A binder at this site has to cover methionine, isoleucine and leucine side chains spread over helices and strands, while accommodating the charged groups and exposed backbone around them. The target was a transposase IS204/IS1001/IS1096/IS1165 zinc-finger domain-containing protein from Methanoregulaceae, possibly a single domain of it. Nothing was assayed; all structures and effects on binding were predicted by a model.

Target sequence: MIDNPKENAKNVPRTIARKYLVPNMLVDIIQSAICGFEGKKFENLASCPFCRGEVTGYDYKKRHFASIIGPGGTRTIEVHVKRFSCRQCGRISAAEAPFYPDTRVGRPVVDLCITLSEKMPYHRTARVLEQMGLAIDRGSVRNYARRDIGPIPCTDIYGFRIPMSVITLSLYPRGG

Starting minibinder, 64 residues: DDEEEKKELAKKLAKLAKKLIKKYKGNPDAARFLKILAKMIKESPDDFKKKSLKKLIKELKKYA

Predicted complex (target, then binder):
């Protein structure tokens, strides 16, 4: 994209065209980070969040983390979240896991919706996410991008605001 | 001068990523991610701002 200004009046404006182009290497790093969650287990819950009582293991639930667009169709990335039963109140609670409340995708995907939308409209964010290979509808992008979850550490890569959660969460479980 | 400093930061970040790849060899997902990051920096250094390279170095050092 991009030619001289007169010819470009027939084409995509220079500024908009660069915002929409996602280099293949950025796609690779985003997908590598997201796919690294496939099958991960989250098992940490110290006590009942309702009454602070002692908890015991109950079961595991699969949670949808992300959907990846591939040549054979959409691939679902799922994680396993342990649930616990409270010995005191009997309520069932889930382990700490990388999800915000009332969301249907993992925290890094929500963070991407927010940080990308800092500099572009929601519909362009949706197109950028689609180029990154993330299957997420425009309504969900708008819903998540409007959330106030506080400051999200991020860095600029290829002109896109990429949340550090994409970069750092895949580096667990070890410090050493 | 800024381009020279940016090249030095890119080299430092790539070296840090390679060091972390060795440390995280028991975590294949982390190692793969770090290999892609190192390749991205090596092949497209001009697509990174100096400030972004500094942030990446700072954050990745926490895991070294």

The binder's second helix lay against target M25 to G36, the following loop met target I157 and Y158, and the third helix reached from target C154 to L171. Each step was made on the best design so far, called the reference. Residues belong to the binder unless marked as the target's.

## Step 1: Y63F

When Y63F was introduced, the predicted complex was about as tight as before, and the reference stood. Both rings packed against target T168 and L171 from helix 3, with phenylalanine also reaching target Y172. The hydroxyl appeared dispensable.

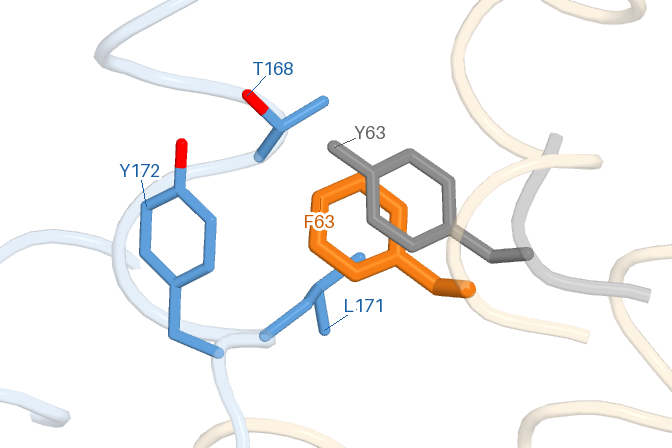
Y63F beside target T168, L171 and Y172, with the old side chain gray, the new one orange and target residues blue. In every panel, a dashed line is a polar contact in that particular model; the text follows the consensus of the predictions, so the two can differ.

## Step 2: F33L

Where F33L was made, predicted affinity climbed, and the substitution was kept. This helix 2 position retained target A33 and I167 but lost target I29. Since contact decreased, the benefit may have come from an aliphatic side chain fitting more easily than a rigid ring.

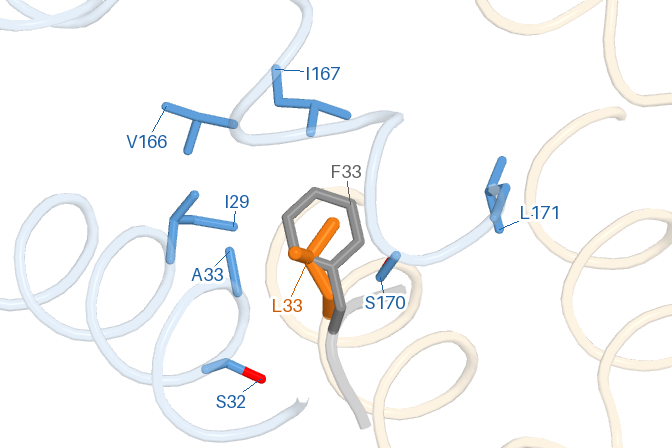
F33L among target I29, S32, A33 and I167.

## Step 3: K23R/I36L/L60N

K23R/I36L/L60N was flagged for a large predicted affinity loss and dropped. Beforehand, I36 had rested on target D28 and I29, L60 had grazed target I167 and T168, and K23 had lacked a lasting contact. The variant could not be placed reliably. Polar asparagine may have disturbed helix 3 packing, but no substitution was isolated.

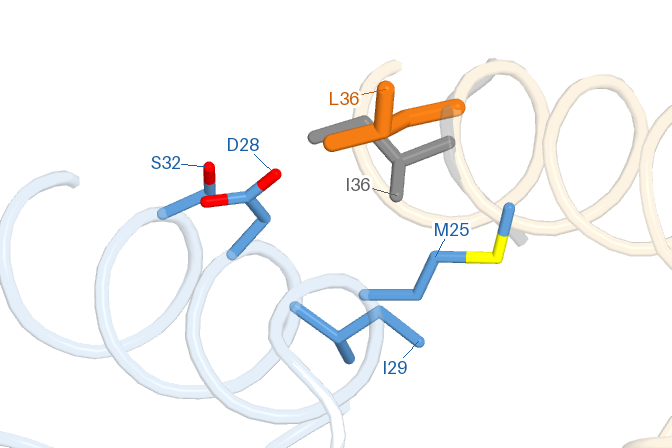
I36L beside target M25, D28, I29 and S32.

## Step 4: R32H/L37M/E59D

Variant R32H/L37M/E59D gave a large loss in predicted affinity and was discarded. R32 had hydrogen-bonded to target S32, L37 had brushed target I29, and E59 had lain against target M164. Shorter side chains at 32 and 59 might fall short of these partners, although the binding geometry was too uncertain to tell.

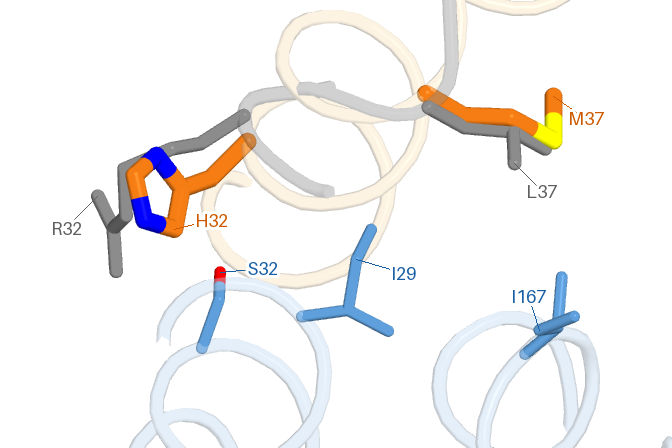
R32H and L37M, laid onto the earlier design's pose, near target I29, S32 and I167.

## Step 5: D47E

D47E improved modelled target engagement and entered the reference. The loop residue still lay against target Y158 and added a backbone-to-backbone hydrogen bond with it. The longer side chain may have let the loop settle into a better geometry, outweighing a new like-charge approach between K55 and target R161.

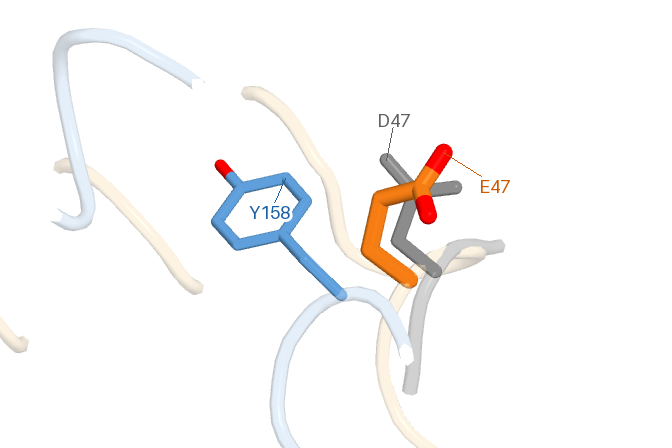
D47E beside target Y158.

## Step 6: N27R/K39R

N27R/K39R was predicted to enhance affinity, and both substitutions were carried forward. N27 had only skimmed target S170, whereas R27 reached from its loop to hydrogen-bond with the backbone of target S170 and Y172. Arginine suits exposed carbonyls, which may have offset its proximity to positive target K40. Position 39 stayed on target M25, and neither change was tried alone.

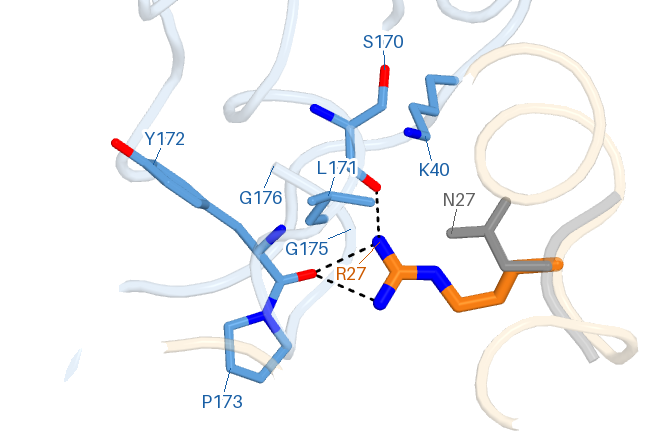
N27R near target K40, S170, L171 and Y172.

## Step 7: A30Y/Y63L

With A30Y/Y63L, the computed complex was far weaker, and the pair was rejected. A30 had lightly touched the target from helix 2; Y30 packed along target S170 to Y172 and bonded to that backbone. However, Y24 lost target L171, R27 lost its bond to target S170, and position 63 lost target T168. The new ring possibly crowded out its neighbours.

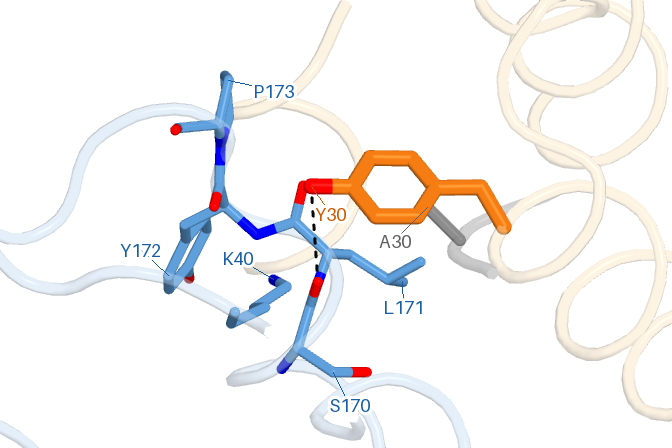
A30Y near target S170, L171 and Y172.

## Step 8: L33W

Where L33W was made, predicted affinity fell steeply, so leucine stayed. Tryptophan kept the reference's contacts with target I29, A33 and I167 and added target S32. Meanwhile, D29 lost its salt bridge to target K40 and L34 left target L171. As in step 2, an aromatic ring seemed too bulky here.

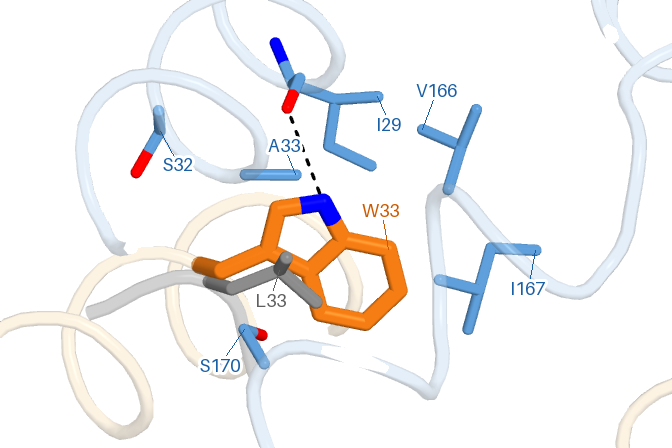
L33W among target I29, S32, A33 and I167.

## Step 9: L33M/I36T/Y63F

L33M/I36T/Y63F was flagged for a predicted affinity gain and became the reference. Flexible M33 kept leucine's partners and added target S32 and L171. T36 retained its packing, reached target M25 and hydrogen-bonded to target D28, which also gained a salt bridge from R32. F63 kept tyrosine's contacts. Because Y63F alone had been neutral, the helix 2 pair probably supplied the gain, despite the loss of the salt bridge from D29 to target K40.

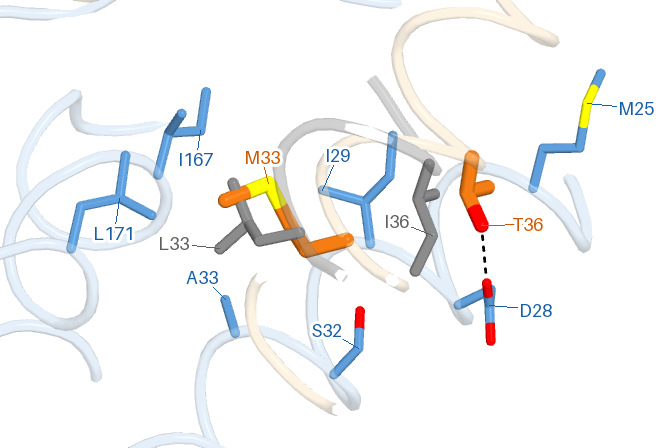
L33M and I36T near target M25, D28, I29, S32 and I167.

## Step 10: Y24T

Variant Y24T gave roughly equal predicted affinity and was not adopted. From helix 1, Y24 had packed against target L171 and bonded to its backbone; threonine made no persistent contact. L34 regained target L171 and S52 regained a bond to target T155, perhaps compensating.

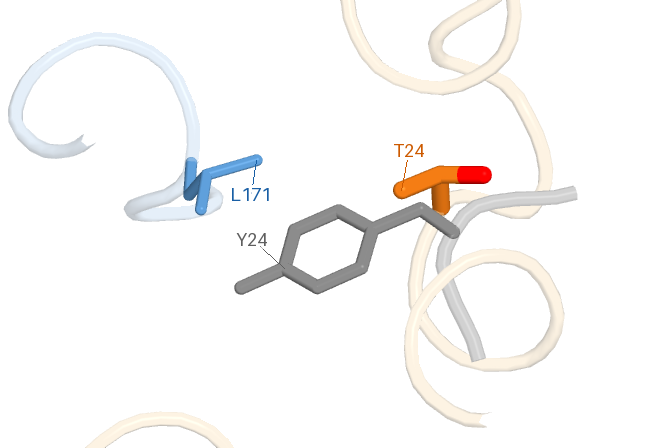
Y24T beside target L171.

## Step 11: L56H

L56H reduced modelled engagement relative to the reference and was dropped. Histidine kept this helix 3 position against target T155 and M164, adding a hydrogen bond to the former and contact with target I157. Burying a polar ring among largely nonpolar groups probably cost more than the bond returned.

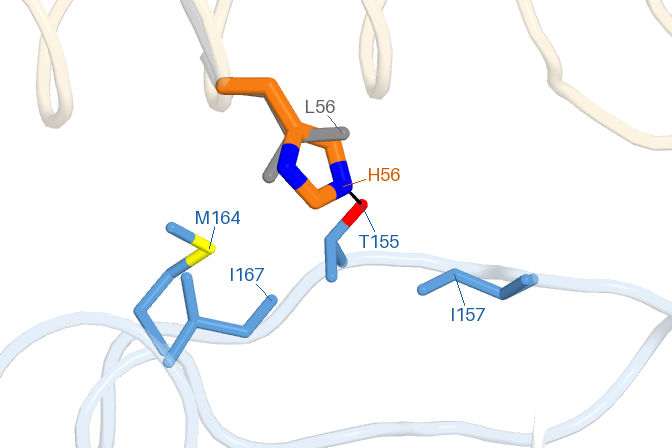
L56H among target T155, I157, M164 and I167.

## Step 12: R27W

R27W was predicted to roughly preserve affinity, and arginine stayed. Tryptophan gave up the backbone bonds to target S170, L171 and Y172, but also removed the positive charge near target K40. These effects may have cancelled.

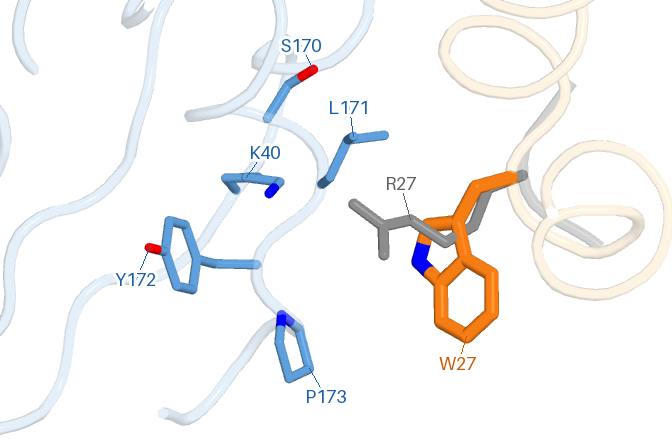
R27W near target K40, S170, L171 and Y172.

## Step 13: E47Q

When E47Q was introduced, predicted binding was little different, and glutamate was retained. Both residues made the same packing and backbone bond with target Y158, suggesting that length mattered more than charge.

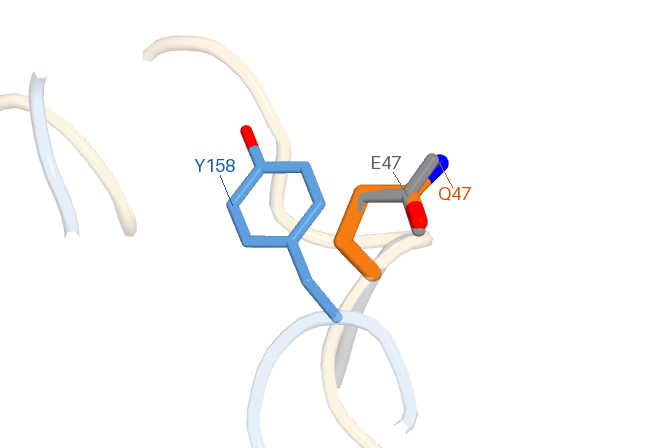
E47Q beside target Y158.

## Step 14: Y24K

With Y24K, predicted affinity slipped, and the reference held. Lysine reproduced tyrosine's packing and hydrogen bond with target L171, so the contacts did not explain the loss. Since threonine had been tolerated, the added charge was a possible cause.

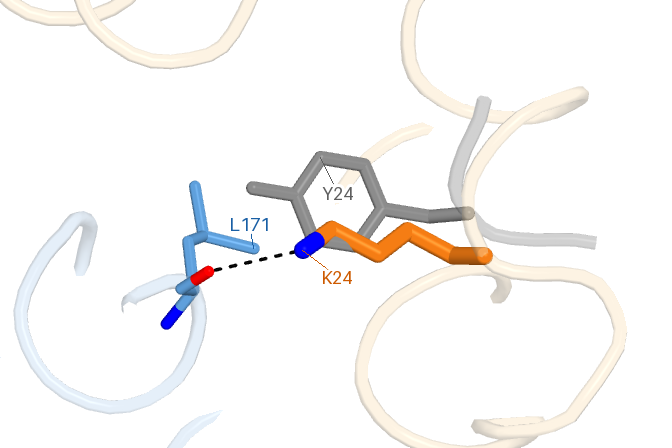
Y24K beside target L171.

## Step 15: L34V/T36M/E59I

L34V/T36M/E59I was flagged for a large predicted loss and discarded. Position 34 remained marginal at target L171, and position 59 stayed on target M164. M36 traded target M25 for S32 and lost the hydrogen bond to target D28, while R32 lost its salt bridge and D29 left target C35 and G36. Depriving the target carboxylate of its partners plausibly contributed, though the substitutions were not separated.

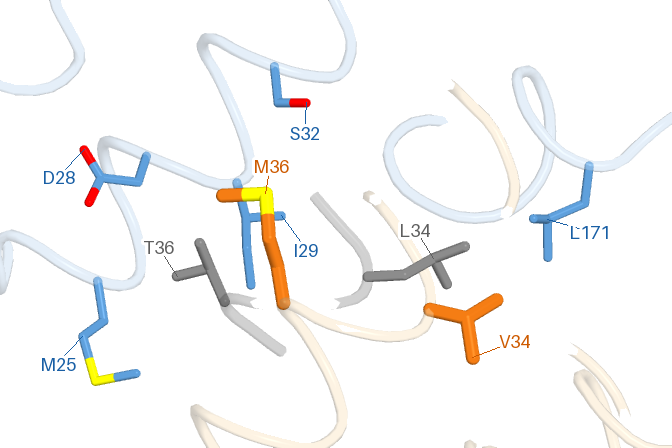
T36M and L34V near target M25, D28, I29, S32 and L171.

## Step 16: E59Q

Variant E59Q came out near parity in predicted affinity and was not kept. Glutamine lay against target M164 as glutamate had, so this contact probably relied on their shared methylene groups.

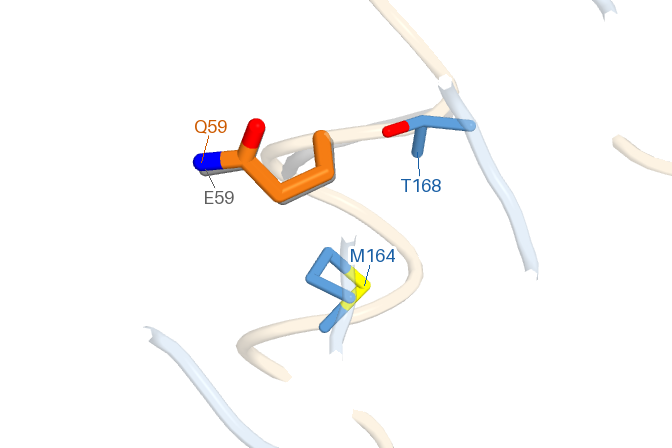
E59Q beside target M164 and T168.

## Step 17: D29Y/M40L/S44E

D29Y/M40L/S44E improved modelled engagement, and all three substitutions were kept. In helix 2, Y29 retained target C35 and G36, added target S32 and hydrogen-bonded to target R75. L40 kept target M25 and Y158 but released target L26, I29 and I157. E44 preserved serine's bond and packing with target Y158. The ring's wider reach may have helped, but the gain belonged to the set.

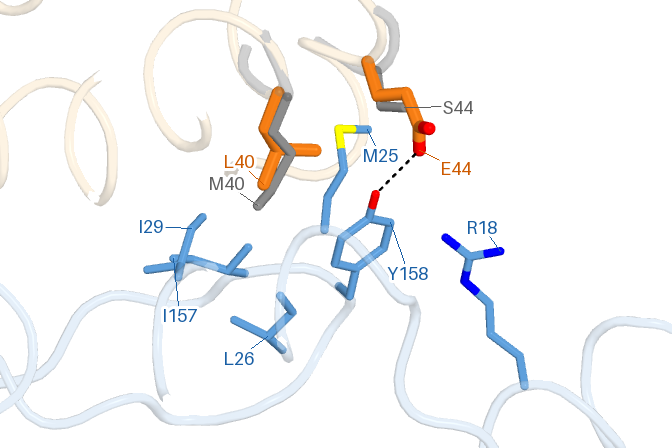
M40L and S44E near target M25, I29, I157 and Y158.

## The resulting design and what the site favors

The best design came from step 17. It carried N27R/D29Y/F33M/I36T/K39R/M40L/S44E/D47E/Y63F and was predicted to bind far better than the start, with a confidently modelled interface.

Final sequence: DDEEEKKELAKKLAKLAKKLIKKYKGRPYAARMLKTLARLIKEEPDEFKKKSLKKLIKELKKFA

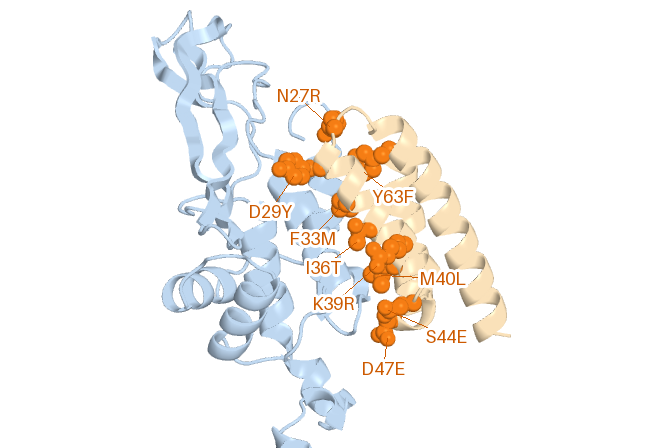
The final complex, with the target pale blue, the binder pale orange and side chains that differ from the start as orange spheres.

The predictions favored a nonpolar centre with polar partners around it. Position 33, against target I29, A33 and I167, did best with leucine or methionine, and position 56 preferred leucine against target T155 and M164. Threonine at 36 and arginine at 32 paired with target D28, while tyrosine at 29 reached target R75, although the evidence for these came from combined changes. At target Y158, glutamate or glutamine suited position 47, and either phenylalanine or tyrosine at 63 covered target T168 and L171. Charge appeared optional at 27, 47 and 59.

The predictions disfavored aromatic bulk at 33, histidine at 56 and lysine at 24, as well as the combinations containing A30Y, T36M, L60N or R32H. Added contacts tended not to pay when they buried a polar ring or crowded neighbouring interactions.